Biochemist: The target is a phosphotransferase from an unclassified Richelia, and the binder is a nanobody.

The target sequence is: MAKATTDLSPCLKPGACVSLSGQWELPQNFVRPIYDENRLNTALQALYPAVSNGLISIEHYHLLTTATQKIKKVMQSLETVQNWGLIHADLHEANYLFHNEQIRPIDFSRCGFGYYLYDIAQSIDHLIPQVRTSFFEGYQTIRNLPANYLQITEGFSIMASLEVFAFHANNPQQHQWLSDTVQYVAQKHVPKYLEDNSFLLDIY

The starting nanobody is: EVKLVESGGGLVQPGGSLRLSCAASGSISSFKYVGWYRQTPGKQRDLVADISRGGGTDYGDSVKGRFTISRDNTKNTVYLQMNSLKPEDTAVYYCYGIGALLRFYWGQGTQVTVSS

Folding the sequences together gives this model.
Amino acid sequence: MAKATTDLSPCLKPGACVSLSGQWELPQNFVRPIYDENRLNTALQALYPAVSNGLISIEHYHLLTTATQKIKKVMQSLETVQNWGLIHADLHEANYLFHNEQIRPIDFSRCGFGYYLYDIAQSIDHLIPQVRTSFFEGYQTIRNLPANYLQITEGFSIMASLEVFAFHANNPQQHQWLSDTVQYVAQKHVPKYLEDNSFLLDIY
Amino acid sequence: EVKLVESGGGLVQPGGSLRLSCAASGSISSFKYVGWYRQTPGKQRDLVADISRGGGTDYGDSVKGRFTISRDNTKNTVYLQMNSLKPEDTAVYYCYGIGALLRFYWGQGTQVTVSS
Repeated sequence: MAKATTDLSPCLKPGACVSLSGQWELPQNFVRPIYDENRLNTALQALYPAVSNGLISIEHYHLLTTATQKIKKVMQSLETVQNWGLIHADLHEANYLFHNEQIRPIDFSRCGFGYYLYDIAQSIDHLIPQVRTSFFEGYQTIRNLPANYLQITEGFSIMASLEVFAFHANNPQQHQWLSDTVQYVAQKHVPKYLEDNSFLLDIY
Repeated sequence: EVKLVESGGGLVQPGGSLRLSCAASGSISSFKYVGWYRQTPGKQRDLVADISRGGGTDYGDSVKGRFTISRDNTKNTVYLQMNSLKPEDTAVYYCYGIGALLRFYWGQGTQVTVSS
């Protein structure tokens, strides 16, 4: 994973990521998850027992709750025709390969319907700020971005974290990681998101 | 796998100074954040100070103006200069880093005790 950086060209061509996330079809008779407001609420609720058990603080949980309220308002403002469709929903750097200078996603087990920028939020986490800027410039050659795309992507980064928190909430082997990571997101990302003070262009 | 090793802790009188060092066994230039947390018994770890990859610093409210964080990427070392120490600063201080996929790296901790 740390050694997959020798060819940066596919990482700097975000059209390949968008094309892969938007080009395939599910069989009509498959039921797929919907990554919407209800799923966000469910992820937050699934985390609450960790508060009751003392694994995460109530103060951090309240910060996450406030962030989800803002994310839901952002979702409500988004035009779905240009921003919503079939997504991979787990498109971090460990779930794609480089082959013939093209990005090839793997592990579609979580695919469903949602916002395209949700996939992007996960796929750029490992990049440095200058490369993220180039990624969005390339993305715009293929799809229009809403004017506030950075705020939207930052909200979806927090949403993706909540999904992972919910997945691990009842796994004792992950409790230390969960405690550390909830604290990190609540302290470093959420306040900046709530203040519209970009963390994607500041963090590394 | 990067290992973090703290040094420089100890006993100091109120008003005194200490400098903590954290030596990394590998490159820290790629970490999203590197810095220091502290923990007193029975409490969660509190942020003391950290530096982002881009160079921005952050400090806990109780240490602003008294503590200074710095790093030397060529030596893979993070420093915490602690001035005007108070009994409330008594804690185990942990060096930490955050890498890809939100992986946390923690040192073993070094005790700082501020007492007369």

Where do they meet?

Structural biologist: All the structures and outcomes here are computed, not measured, and real binding may differ. The site includes a target helix bearing D180, T181, Y184 and K188, a stretch from D125 to I128, and the tail ending at Y204. The nanobody's Y33, I98, L102 and F104 gather around target Y184, while its D50 and D58 form salt bridges with target K188. Numbering is sequential along each chain, with no antibody scheme.

Biochemist: The first trial is K32E, in CDR1. What does reversing that charge do?

Structural biologist: It is far superior by the score and becomes the parent, the design that further mutations build on. K32 pairs with target D125 and lies against Y204, whereas E32 hydrogen bonds to target Y184 and H189. The binder's S52 also gains a hydrogen bond to target D202, so the benefit may extend beyond the glutamate itself.

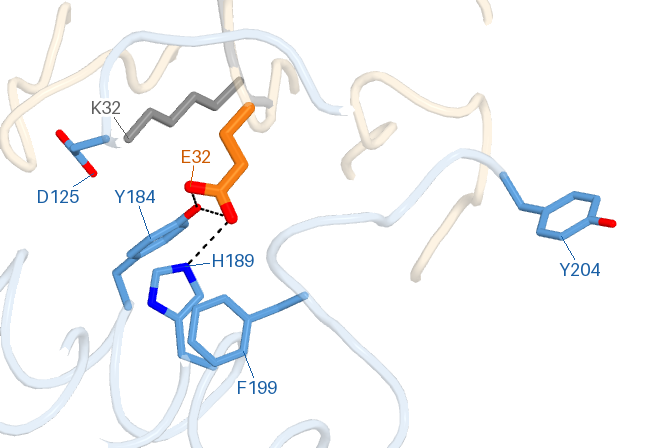
K32E near target D125, Y184, H189 and Y204, with the old side chain gray, the new one orange and target residues blue. In every panel, a dashed line is a polar contact in that particular model; only those that persist from model to model count as bonds in the text.

Biochemist: What about L102F, in CDR3?

Structural biologist: The calculation disfavors it. Phenylalanine keeps leucine's contacts with target T181, Y184 and V185 and adds packing against S161 and W177, but the binder's W106 loses its hold on target D180. The larger ring may fit at the expense of nearby contacts.

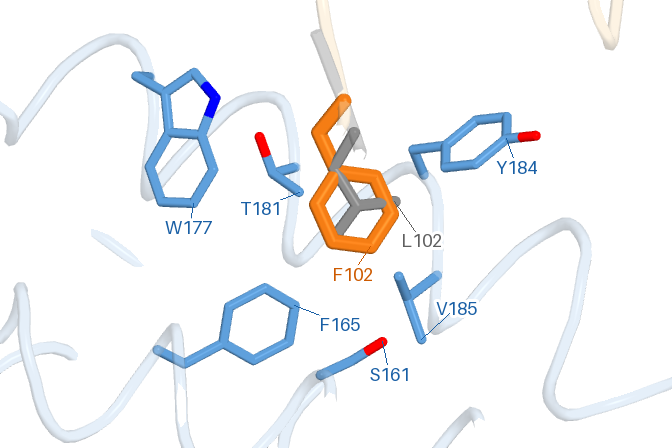
L102F among target S161, W177, T181, Y184 and V185.

Biochemist: How does Y33R in CDR1 fare together with D58E in CDR2?

Structural biologist: The pair is inferior to the parent by the score. E58 preserves the salt bridge to target K188, and R33 rests against target Y184 and K188 as tyrosine does. However, it puts a positive charge beside that lysine. Repulsion is a plausible cause, though neither mutation is tested alone.

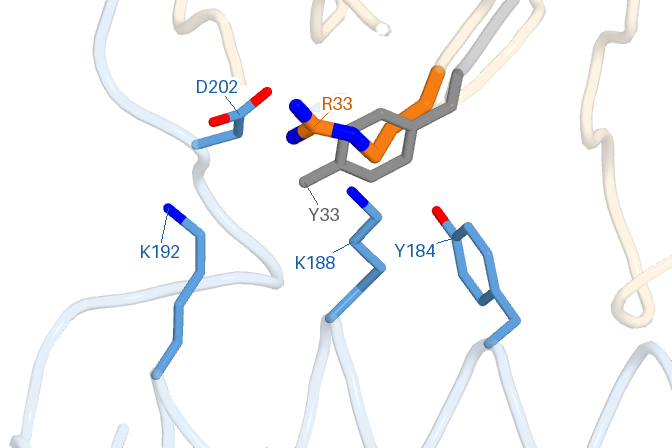
Y33R beside target Y184, K188 and K192.

Biochemist: And Y33F, which removes only the hydroxyl?

Structural biologist: That is disfavored too, so tyrosine stays. The ring still meets target Y184 and K188, but hydrogen bonds from binder S52 to target D202 and from binder W106 to target D180 disappear. The local contacts don't explain why the hydroxyl matters.

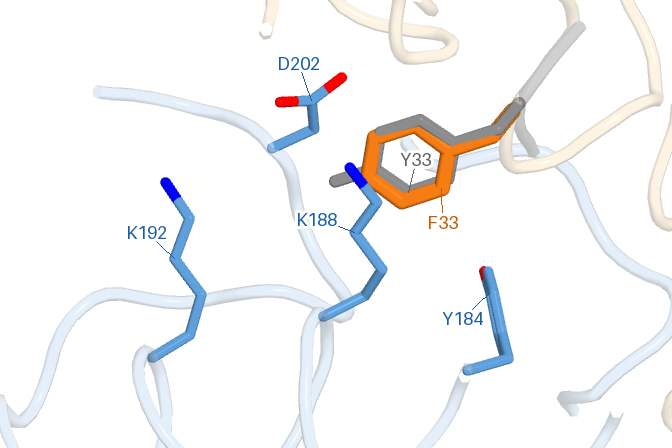
Y33F beside target Y184, K188 and D202.

Biochemist: What happens with S52Y and G55R in CDR2, plus A100I in CDR3?

Structural biologist: By the score, the combination is inferior. Y52 trades serine's hydrogen bond to target D202 for packing against K192. R55 reaches target D202 and Y204, where glycine has no stable partner, and I100 touches target H126 as alanine does. Binder L101 loses its backbone hydrogen bond to target D125, which may contribute, but no single mutation can be blamed.

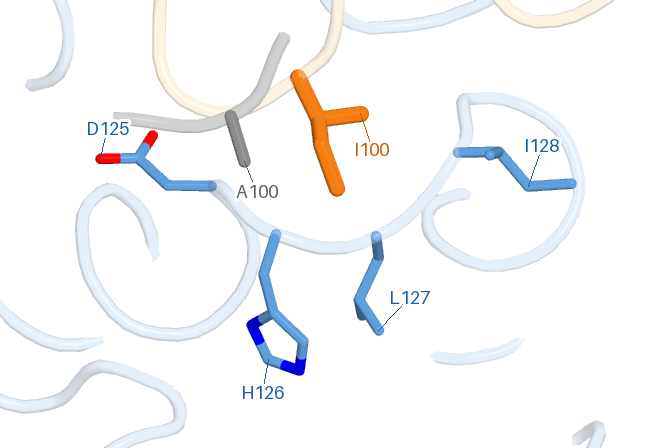
A100I alongside target D125, H126, L127 and I128.

Biochemist: What does L101G do in CDR3?

Structural biologist: It is favored by the calculation and carried forward. Leucine's contact with target H92 goes, while glycine holds target D125 backbone to backbone. Binder E32 gains a salt bridge to target R132 and framework Q44 a hydrogen bond to target S179, although some other contacts are lost. Glycine's flexibility may let the loop settle more comfortably.

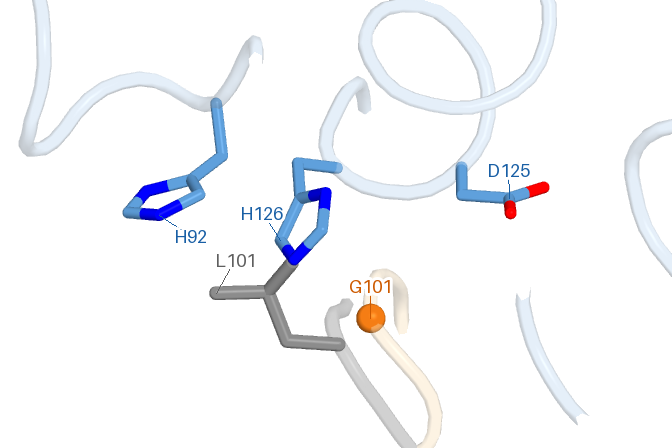
L101G near target H92, D125 and H126.

Biochemist: And G101N at the same position?

Structural biologist: Asparagine is inferior by the score. It retains the backbone bond to target D125 and adds contact with H126, but binder Q44 loses its bond to target S179. A side chain here seems to offer less than glycine's freedom does.

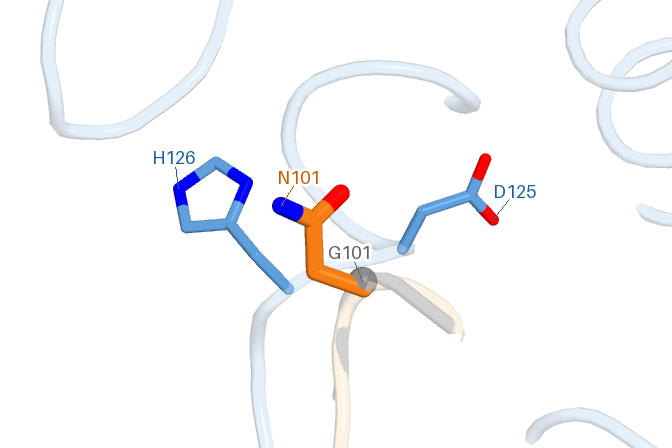
G101N next to target D125 and H126.

Biochemist: The next trial combines E32K, A100P and L102I. How does it compare?

Structural biologist: It is superior by the score, and all three mutations enter the parent. The restored K32 gives up target R132 and Y184 for a hydrogen bond to the backbone of F199. P100 spreads across target H126, L127 and I128, where alanine meets only H126, and its ring may stiffen the loop. I102 keeps target T181 and Y184 while exchanging V185 for H189. Framework R45 also gains a salt bridge to target D180. The credit belongs to the set.

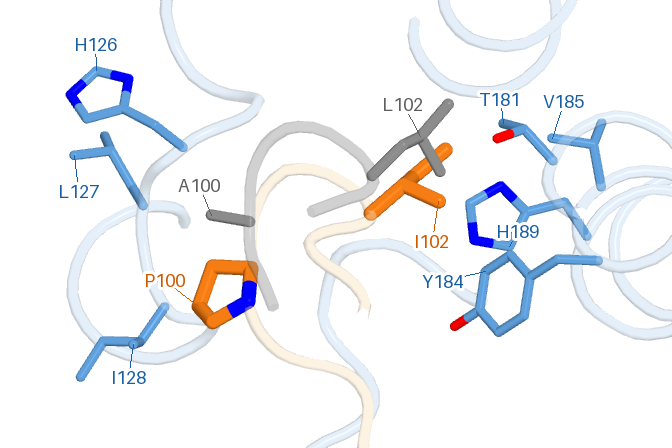
L102I and A100P with target H126, L127, I128, T181, Y184 and H189.

Biochemist: What about I98F with P100S, both in CDR3?

Structural biologist: The calculation strongly disfavors them. In the parent, I98 rests on target Y184 and P100 covers target H126 through I128, but the variant cannot be placed reliably, so its contacts are unknown. Crowding by phenylalanine or loss of proline's shape could be responsible.

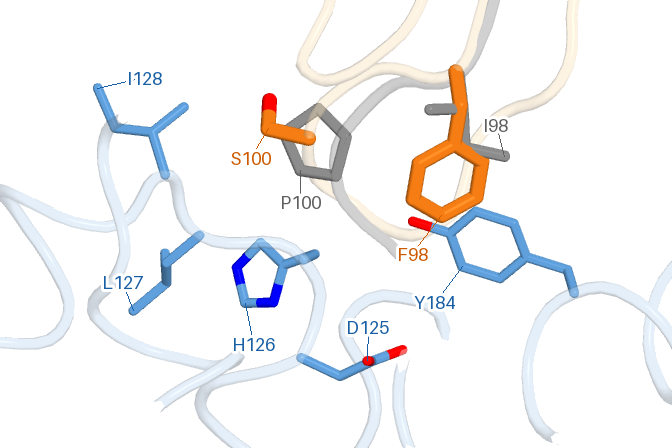
P100S and I98F laid onto the parent's pose, near target H126, L127, I128 and Y184.

Biochemist: Suppose leucine returns on its own, as I102L?

Structural biologist: That is far inferior by the score. I102 sits against target T181, Y184 and H189, whereas leucine yields no trustworthy arrangement of the complex. Earlier parents accommodate leucine, so the preference for isoleucine's branching probably depends on the surrounding sequence.

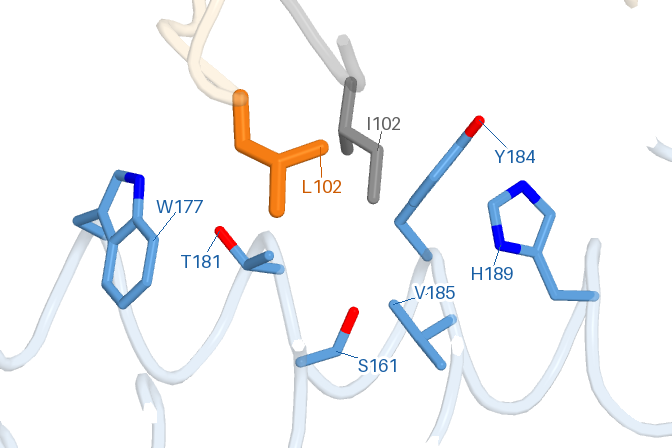
I102L with target T181, Y184, V185 and H189.

Biochemist: And I102V?

Structural biologist: Valine is also heavily disfavored. It branches like isoleucine but is a carbon shorter, and it keeps target Y184 while losing T181 and H189. Binder Q44 and R53 lose contacts as well. This suggests that reach matters along with branching.

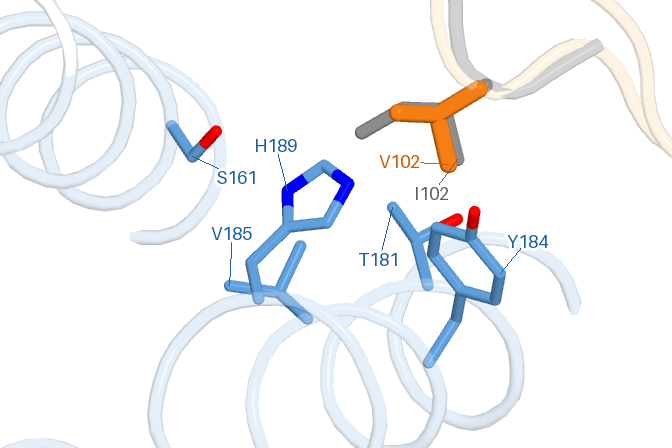
I102V facing target T181, Y184 and H189.

Biochemist: What comes of G101R with F104T, in CDR3?

Structural biologist: The result is far inferior by the score. R101 keeps a backbone bond to target D125 and adds a salt bridge with E93. T104 touches target W177 in place of phenylalanine's broad contact with D180, T181 and Y184, and the nanobody shifts. Losing either the aromatic surface or the glycine could outweigh the new charge pairing.

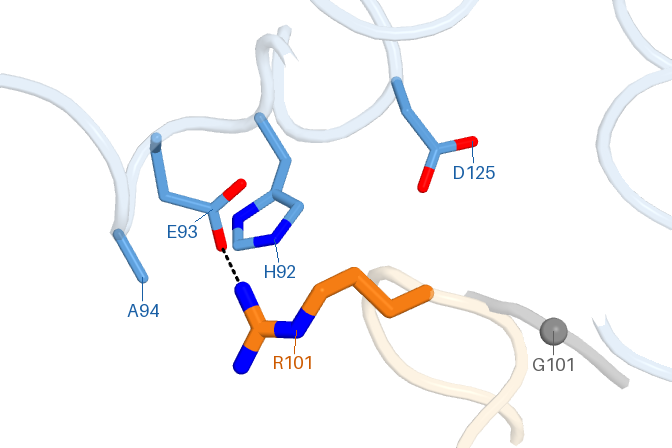
G101R near target H92, E93 and D125, with the parent laid onto the new pose.

Biochemist: How does P100I do?

Structural biologist: It is disfavored by the calculation. Isoleucine covers target H126, L127 and I128 like proline and also reaches Y204, but binder I102 loses target T181 and binder R53 loses its bond to the backbone of target I203. Proline's value may lie in shaping the loop as much as in packing.

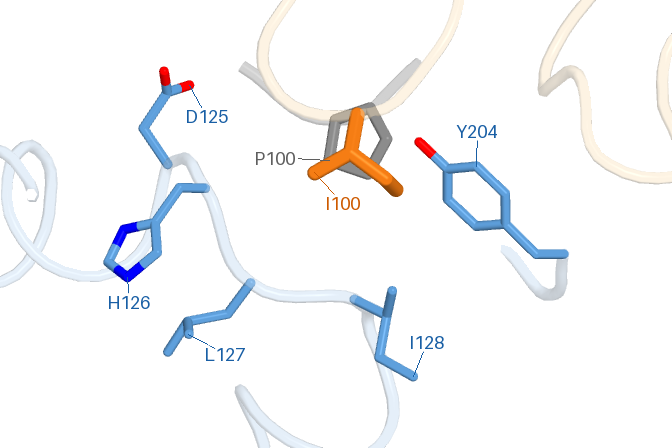
P100I among target H126, L127, I128 and Y204.

Biochemist: What about G56R in CDR2 with I98V in CDR3?

Structural biologist: The calculation favors this pair, which makes the new parent. G56 has no lasting target contact, whereas R56 forms a salt bridge with target D202, lies against Y204 and hydrogen bonds to its backbone, despite the like charge of target K192 nearby. Binder K32 also moves from target F199 to D202 and Y204, while V98 keeps the contact with target Y184. Engaging the acidic tail is a likely explanation, though the two mutations aren't separated.

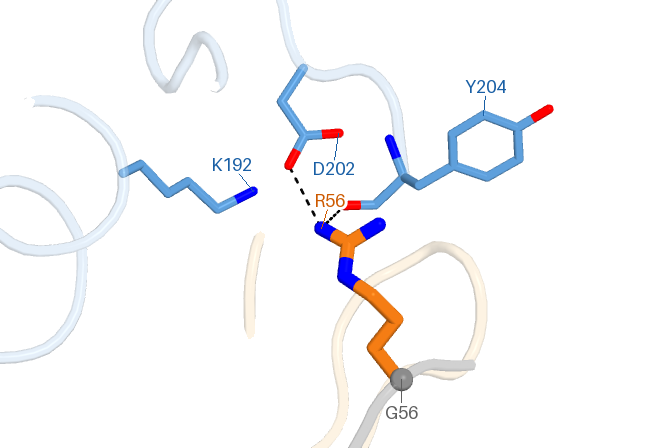
G56R with target K192, D202 and Y204.

Biochemist: Back in CDR1, what does Y33G do?

Structural biologist: By the score it is far inferior. It removes the ring that lies against target Y184 and K188, and no dependable pose emerges. Glycine presumably leaves a gap there and may loosen the loop.

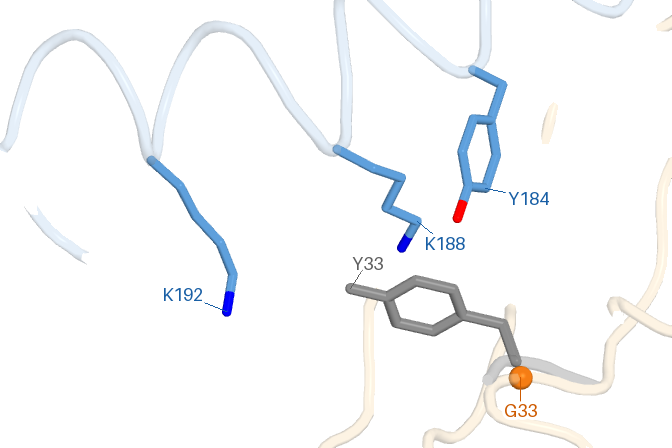
Y33G laid onto the parent's pose, beside target Y184, K188 and K192.

Biochemist: And I102T with R103H, in CDR3?

Structural biologist: They are strongly disfavored. T102 retains only target Y184, and H103 loses arginine's glancing contact with target E93. Binder K32 also loses its salt bridge and hydrogen bond to the target's tail. Threonine is short like valine, and polar too, which may explain the result, although R103H could contribute.

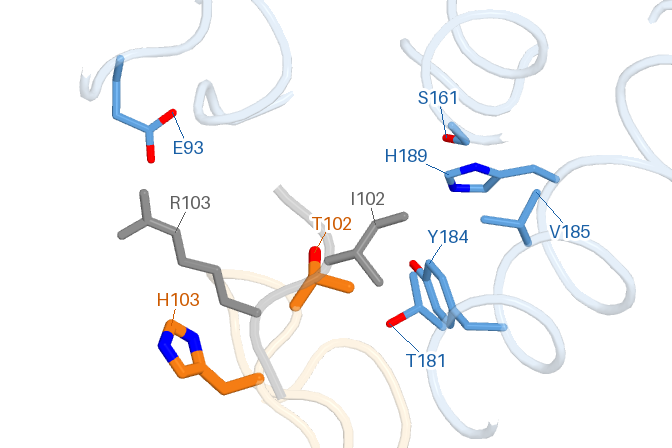
I102T and R103H with target E93, T181, Y184 and H189.

Biochemist: Which design comes out on top?

Structural biologist: The parent formed by G56R and I98V, which also carries A100P, L101G and L102I, with K32 restored. It is far superior to the start by the score, and its interface is predicted with confidence.

Its sequence is: EVKLVESGGGLVQPGGSLRLSCAASGSISSFKYVGWYRQTPGKQRDLVADISRGGRTDYGDSVKGRFTISRDNTKNTVYLQMNSLKPEDTAVYYCYGVGPGIRFYWGQGTQVTVSS

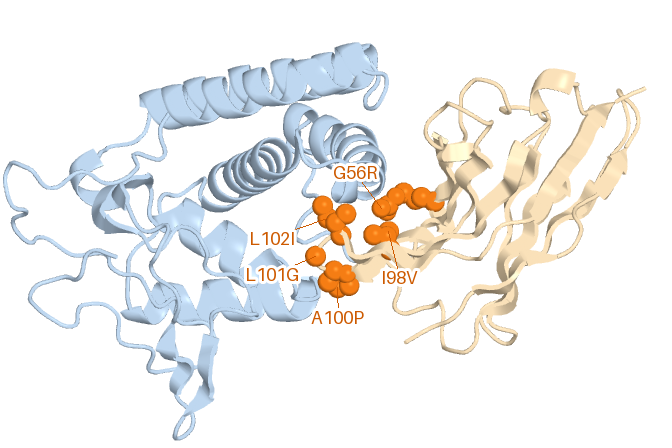
The final complex, with the target pale blue, the binder pale orange and side chains that differ from the start as orange spheres.

Biochemist: So what does this target want from a binder?

Structural biologist: The predictions favor a close-fitting cluster around target Y184, made of binder Y33, V98, I102 and F104. They favor proline at binder position 100 against target H126 through I128, and glycine at 101 bonding to the backbone of target D125. Around that core the charges are complementary: binder D50 and D58 meet target K188, binder R45 meets target D180, and binder K32 and R56 meet target D202.

They disfavor replacing binder Y33, adding a side chain at 101, or giving up P100 or I102 once both are in place, even for a similar residue. Extra contacts at one position are a poor guide when the rest of the predicted interface loses its fit.